The target is a FeoA domain protein from Bacillota: MKLSEAKAGDCGVVQTVSGSHHLISRLIGIGIVEGSRIQVVQNQKNQPVLFYCRESIIALSKQDCEGIEIEGGRA

The starting binder is a nanobody of 123 residues: EVQLLESGGGEVQPGGSLRLSCAASGFTFSDYGMSWYRQAPGKQREWVSIIFTGGSTAYAESVKGRFTISRDNAKNTLYLQMSSLRAEDTAVYYCARGLGGIIILQGGTPQYWGQGTLVTVKP

Predicted structure:
Amino acid sequence: MKLSEAKAGDCGVVQTVSGSHHLISRLIGIGIVEGSRIQVVQNQKNQPVLFYCRESIIALSKQDCEGIEIEGGRA
Amino acid sequence: EVQLLESGGGEVQPGGSLRLSCAASGFTFSDYGMSWYRQAPGKQREWVSIIFTGGSTAYAESVKGRFTISRDNAKNTLYLQMSSLRAEDTAVYYCARGLGGIIILQGGTPQYWGQGTLVTVKP
Repeated sequence: MKLSEAKAGDCGVVQTVSGSHHLISRLIGIGIVEGSRIQVVQNQKNQPVLFYCRESIIALSKQDCEGIEIEGGRA
Repeated sequence: EVQLLESGGGEVQPGGSLRLSCAASGFTFSDYGMSWYRQAPGKQREWVSIIFTGGSTAYAESVKGRFTISRDNAKNTLYLQMSSLRAEDTAVYYCARGLGGIIILQGGTPQYWGQGTLVTVKP
């Protein structure tokens, strides 16, 4: 499913990362790649998605999260 | 060069209000997510609030409902309106720029941030 559609508490493994070359390069630089495990901290209406990855809490816009697909994970 | 300059800190009574400002220069302000952090004496720096290029926002649970982040892209300025201030809000507040559309709230990676502005809420 897309990260933009995940709910607080959902866990998953990143399957694909797509978007601008700039976005992808910066995500790689902070360790968000295929195979990364993430846990959604917060995803409220009209707000950015907050998620936990590799001991960091990261915020991304919902638009950018549409390019990130995760698999697995239930609350 | 990237510069972030916080102002608006000061001493205030419990229940009072302050408005912090962060003047940004050296980059296209409207292209970056921005954030406020704070660091109380003897504690680790913690995120307070974030605002994205499209105007969406989020808040740490401890400040939700009391603080409001905003930005004015025409003035290259980030704001934090603080109300209902408590003693535990006493800290140095920092303005920080994200990595384009990515904001790292906790954990180590390079970000640009300012020198900080002190907020003291009297006991």

The site combines a target helix bearing L23, R26 and L27, strands bearing L50 and S56 through L60, and a loop bearing P48. The nanobody's CDR3 loop forms backbone hydrogen bonds with target I57 and A59, its CDR2 covers target P48, and its framework residue W47 meets target L50. Numbering is sequential along each chain and follows no antibody scheme. All structures and binding effects described here are computed predictions, not laboratory measurements.

Each step tests one substitution against the reference, the best design so far.

What does G108→P do in the binder's CDR3? It is predicted to stabilize the complex greatly, and the variant becomes the reference. Glycine only grazes target S56, whereas proline rests against target E55. Two hydrogen bonds also appear, from binder Y32 to target R26 and from binder T109 to target S56. Proline restricts a backbone that glycine leaves flexible, so it may hold the loop in a shape that suits the site.

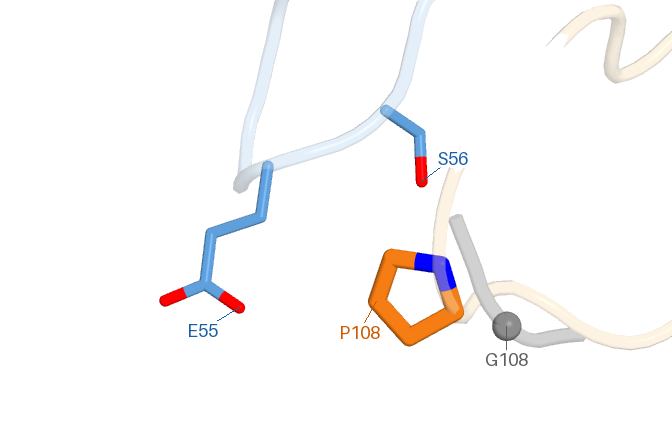
G108→P is shown near target E55 and S56, with the old residue in gray, the new one in orange and the target's residues in blue. Throughout, dashed lines are the polar contacts of just the one model drawn; the discussion ignores those that don't recur across predictions.

How does I50→V in CDR2 fare? It ranks worse, so the reference keeps isoleucine. Binder I50 lightly brushes target P48 and A59, while valine, one carbon smaller, makes no consistent contact with the target. Even this marginal contact may help fill the interface.

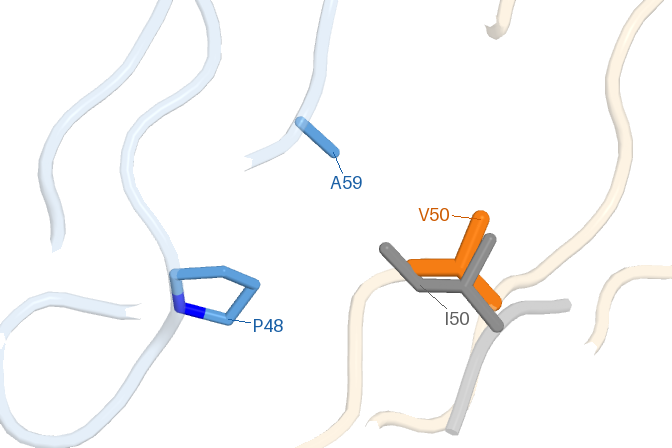
The binder's I50→V is shown with target P48 and A59.

What follows from P108→T in CDR3? The variant is predicted to bind worse, and proline stays. Threonine gives up the contact with target E55 and only skims target S56. Binder L99 gains a contact with target R26, but both hydrogen bonds that arrived with proline disappear. This supports the idea that proline organizes the surrounding loop.

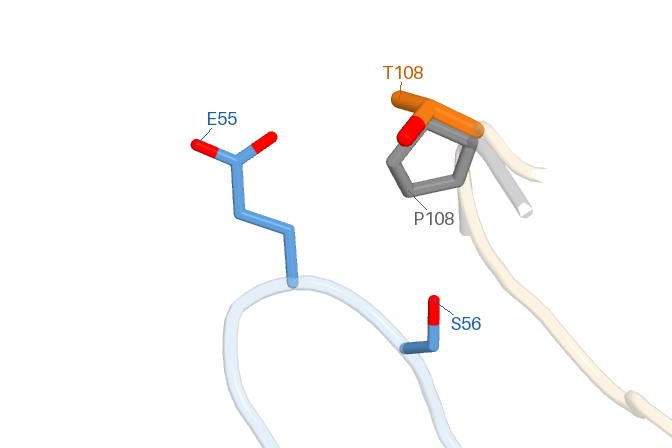
P108→T appears beside target E55 and S56.

Does I103→V in CDR3 affect the complex? Yes, it is expected to reduce affinity sharply and is not kept. Both residues make the same backbone hydrogen bond with target A59, so the contacts do not explain the loss.

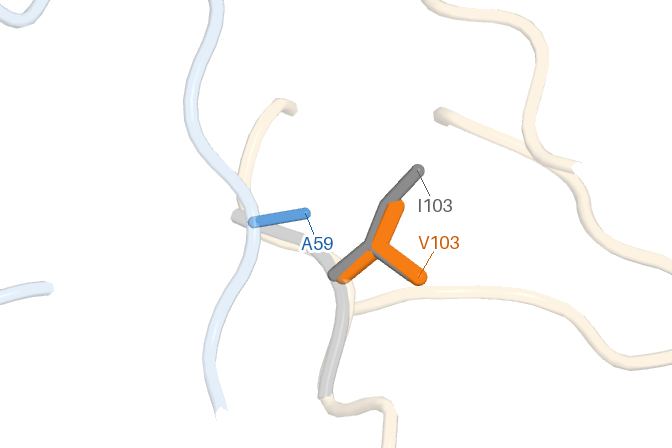
I103→V is drawn with target A59.

How does T109→K in CDR3 compare with the reference? It ranks worse and is set aside. Lysine still lies against target I30 and S56, but it lacks threonine's hydrogen bond to S56, and the bond from binder Y32 to target R26 goes too. A long, charged side chain may be a poor neighbor for the nonpolar I30.

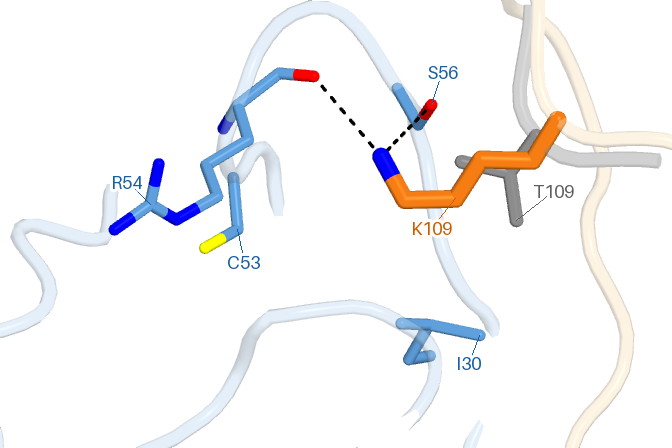
T109→K is shown among target I30, C53, R54 and S56.

What happens with I102→F in CDR3? It is predicted to destabilize the complex severely, and the reference stands. Isoleucine nestles among target L23, R26, L27, I30 and L60, a largely hydrophobic patch between helix and strand. With phenylalanine, the binder cannot be placed reliably. The rigid ring may fit this patch poorly, though there are no dependable new contacts to confirm that.

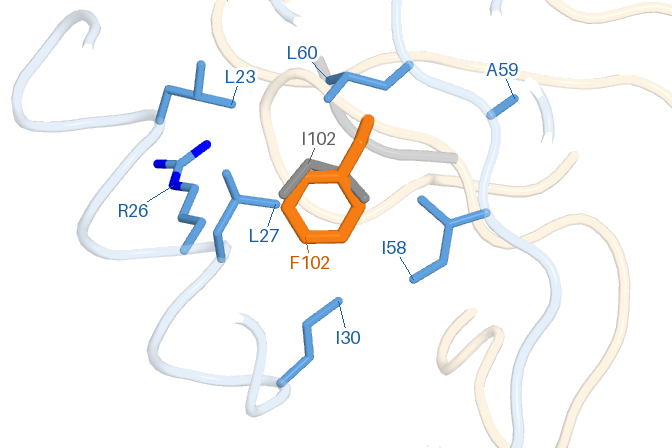
I102→F is shown with target L23, R26, L27, I30 and I58 through L60.

What is the effect of G100→D, also in CDR3? The variant ranks far worse and is dropped. Glycine makes only glancing contact with target R26. Aspartate could in principle pair with that arginine, yet the prediction yields no trustworthy bound arrangement.

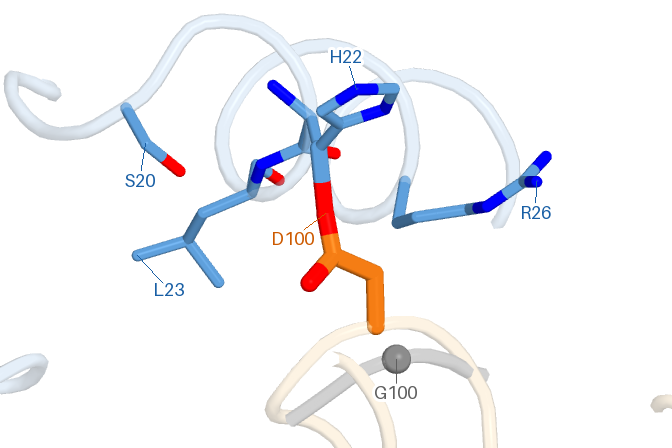
G100→D appears with target S20, H22, L23 and R26.

How does the nonpolar substitution G100→I fare? It is predicted to bind much worse, so glycine remains. The light contact with target R26 gives way to an uncertain placement of the binder. Since isoleucine is uncharged, negative charge alone cannot account for this position's sensitivity.

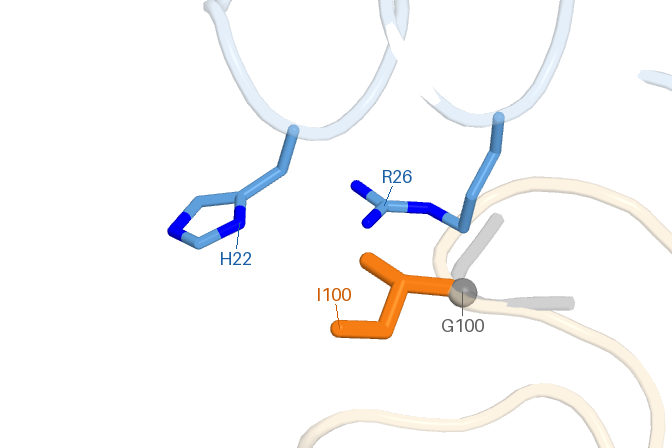
G100→I is drawn near target H22 and R26.

And what of the positively charged G100→K? A large reduction in affinity is expected, and the reference is unchanged. Once again, no reliable complex emerges when the glycine beside target R26 is replaced. Acidic, nonpolar and basic residues all fare alike, suggesting that the loop needs either glycine's small size or its unusual range of backbone angles.

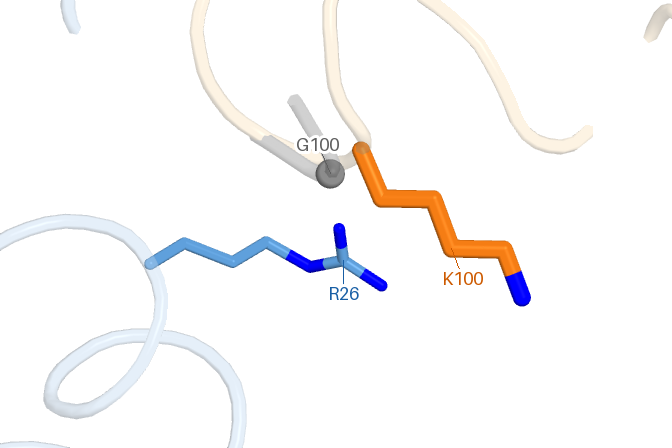
G100→K is shown beside target R26.

What does L105→F do in CDR3? It is predicted to destabilize the complex greatly and is not carried forward. Leucine lies across target L50, I57 and A59 while its backbone bonds to I57. The phenylalanine variant has no dependable position on the target, perhaps because the ring cannot fit while that backbone pairing holds.

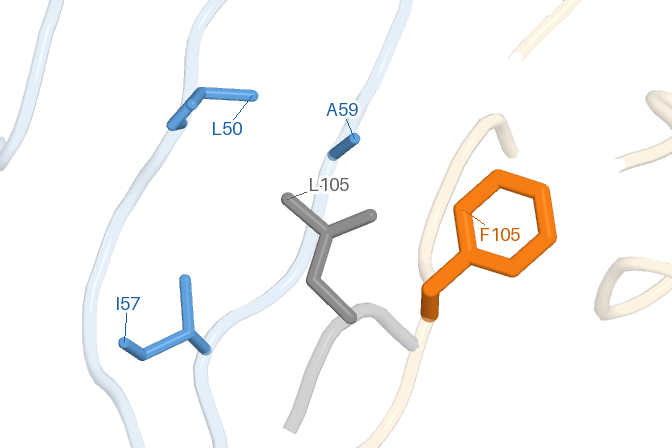
L105→F is overlaid on the earlier design's pose, with target L50, I57 and A59.

Where does T109→I in CDR3 rank? It ranks better and becomes the reference. Isoleucine keeps the contact with target I30 and sits against target S56, though it cannot form threonine's hydrogen bond. That bond is evidently dispensable. Lysine touches the same two residues and ranks worse, so the gain probably comes from placing a compact, nonpolar side chain next to I30.

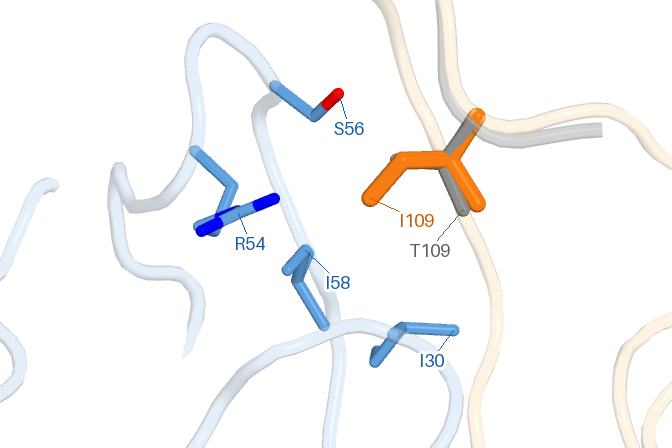
T109→I appears with target I30, R54, S56 and I58.

How does this reference respond to I102→W? The variant is predicted to bind far worse, so isoleucine stays. Here binder I102 contacts R26, L27 and I30 on the target helix, whereas tryptophan leaves the binding geometry unresolved. Its double ring is probably too bulky for the space.

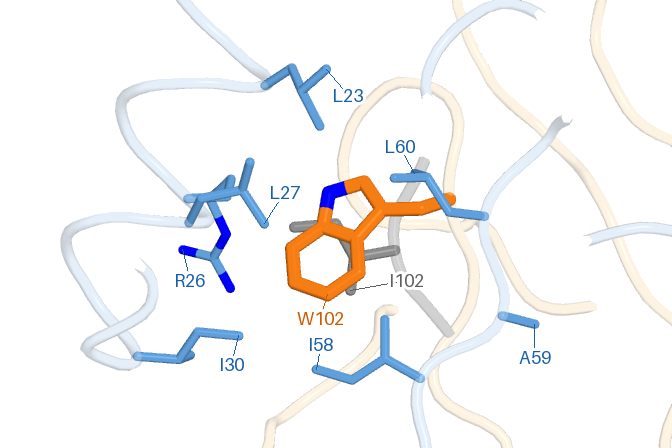
I102→W is drawn with target L23, R26, L27, I30 and I58 through L60.

What does I103→V do now that the binder carries I109? It ranks worse and is again left out, although the penalty is smaller than before. The backbone hydrogen bond to target A59 persists. Isoleucine's extra carbon may support the shape of CDR3 itself, but the target contacts offer no explanation.

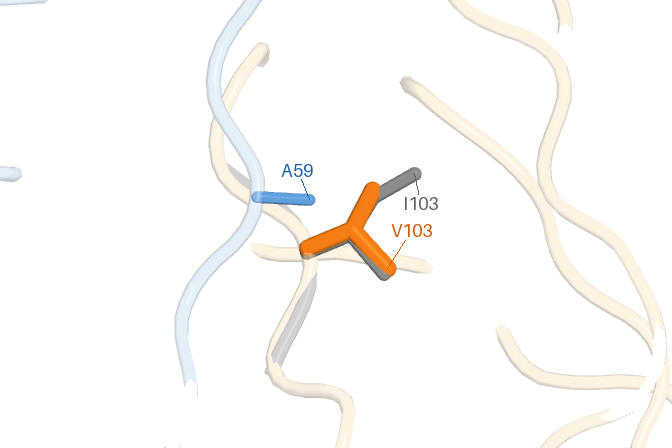
I103→V is shown next to target A59.

Does the isomer swap L105→I matter? It is expected to reduce affinity, and leucine is retained. Isoleucine preserves the backbone bond to target I57 and the packing against I57 and A59, but it no longer reaches target L50. Neighboring binder I104 also loses its contact with target I58. Branching closer to the backbone seems to cover this strand surface less well.

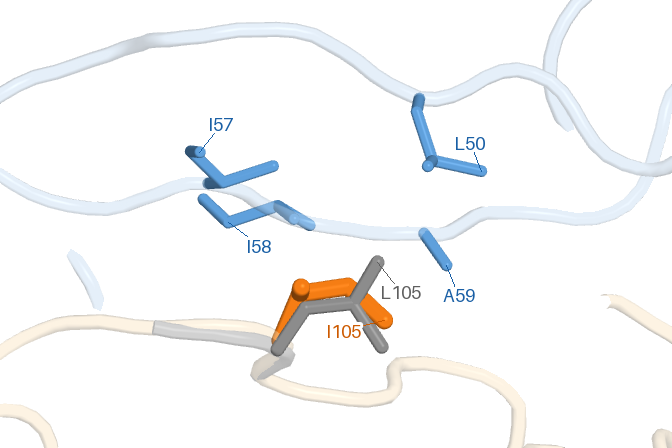
L105→I appears with target L50, I57, I58 and A59.

How does I102→F fare alongside binder I109? It ranks far worse, leaving the reference in place. This time the ring can be located: it touches target R26, L27 and I30, as isoleucine does, and also I58 and L60. Touching more residues need not mean fitting better, and the aromatic variants together suggest a space suited to a smaller aliphatic group.

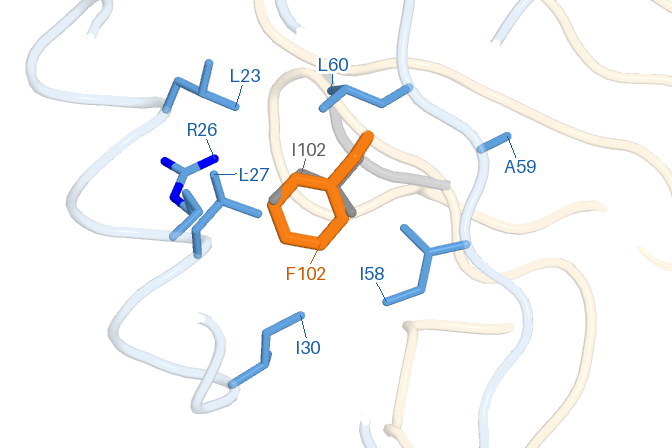
I102→F is shown among target L23, R26, L27, I30 and I58 through L60.

What comes of F52→M in CDR2? It is predicted to stabilize the complex greatly, and this variant takes over as the reference. Methionine keeps phenylalanine's contacts with target P48, A59 and L60 but not S61, and binder I109 loses its contact with target S56. These losses do not themselves explain the gain. One possibility is that a flexible side chain follows this junction of loop and strand more comfortably than a flat ring.

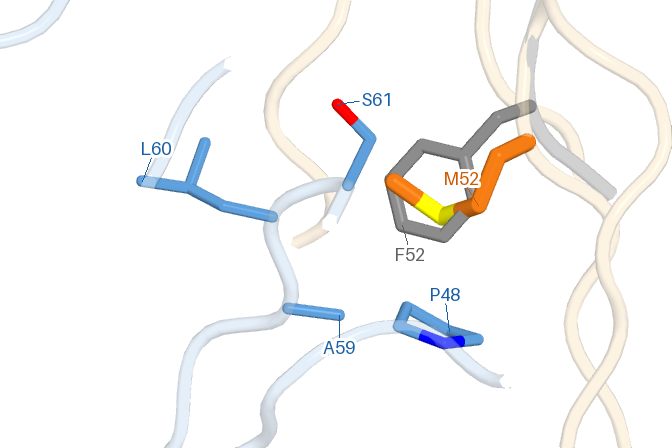
F52→M is drawn with target P48, A59, L60 and S61.

Does Q106→R in CDR3 alter the ranking? It ranks about the same, so the reference keeps glutamine. Both residues lean on target I57 and form a backbone hydrogen bond with it. That bond needs no particular side chain, which may be why the added charge is tolerated.

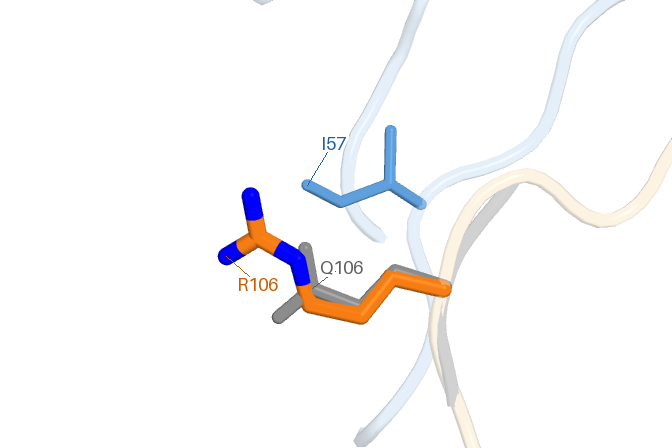
Q106→R appears beside target I57.

What is the result of A58→D in CDR2? Predicted binding is essentially unchanged, and alanine stays. Alanine contacts target P48, whereas aspartate forms a hydrogen bond with target Q42. The binder's own S56 now meets P48, while binder W47 loses its contact with target L50. The gains and losses appear to cancel.

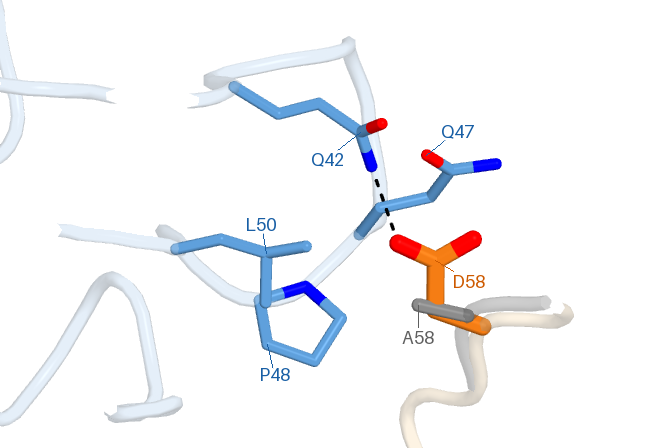
The binder's A58→D is shown with target Q42, Q47, P48 and L50.

How does I103→T in CDR3 turn out? It is predicted to bind much worse and is not adopted. The backbone bond to target A59 survives, but binder W47 no longer rests against target L50. Since that contact also vanishes with A58→D at no evident cost, it is unlikely to be the whole cause. Threonine, like valine, is smaller than isoleucine and may give the loop less support.

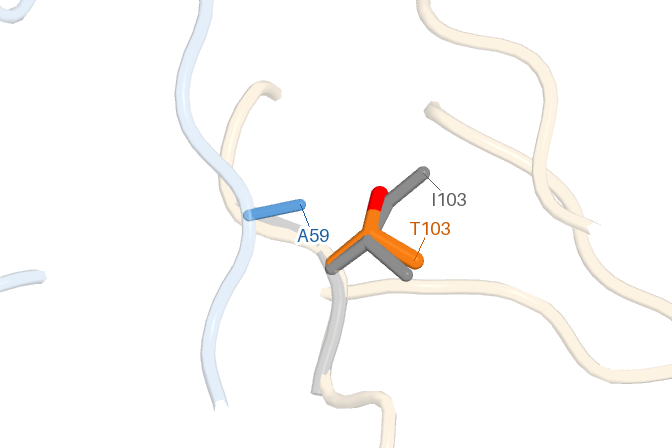
I103→T is drawn next to target A59.

The best design overall carries F52→M + G108→P + T109→I. It ranks far better than the start, and its interface is predicted with confidence.

Its sequence is: EVQLLESGGGEVQPGGSLRLSCAASGFTFSDYGMSWYRQAPGKQREWVSIIMTGGSTAYAESVKGRFTISRDNAKNTLYLQMSSLRAEDTAVYYCARGLGGIIILQGPIPQYWGQGTLVTVKP

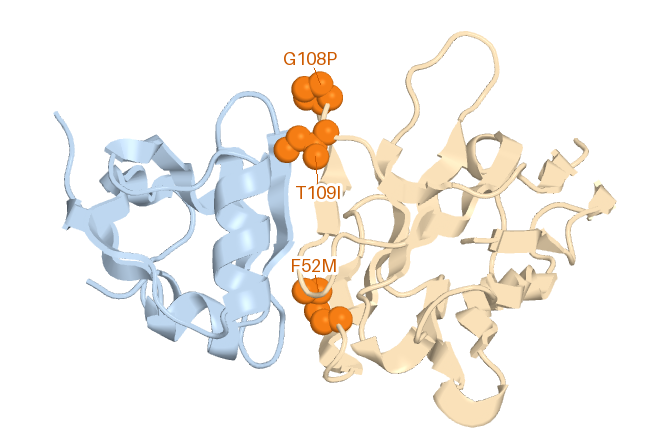
The whole final complex is shown with the target in pale blue, the binder in pale orange and the side chains that differ from the start as orange spheres.

Against this target, the predictions favor a CDR3 that pairs its backbone with a target strand, using binder I103 at target A59 and binder L105 and Q106 at target I57. Around that pairing, they prefer nonpolar side chains of particular shapes. On the binder, that means isoleucine at 102 between the target's helix and strand, leucine at 105 to reach target L50, and isoleucine at 109 beside target I30. In CDR2 they favor methionine at 52, over target P48, A59 and L60, and isoleucine over valine at 50. Binder G100, I103 and P108 are also preferred, plausibly because they shape the loop.

The predictions disfavor aromatic rings at binder positions 102 and 105, isoleucine at 105, smaller residues at 103, lysine at 109 and every side chain tried at 100. Arginine at 106 and aspartate at 58 are tolerated without benefit. Overall, a side chain's fit appears to count for more than an added contact or hydrogen bond.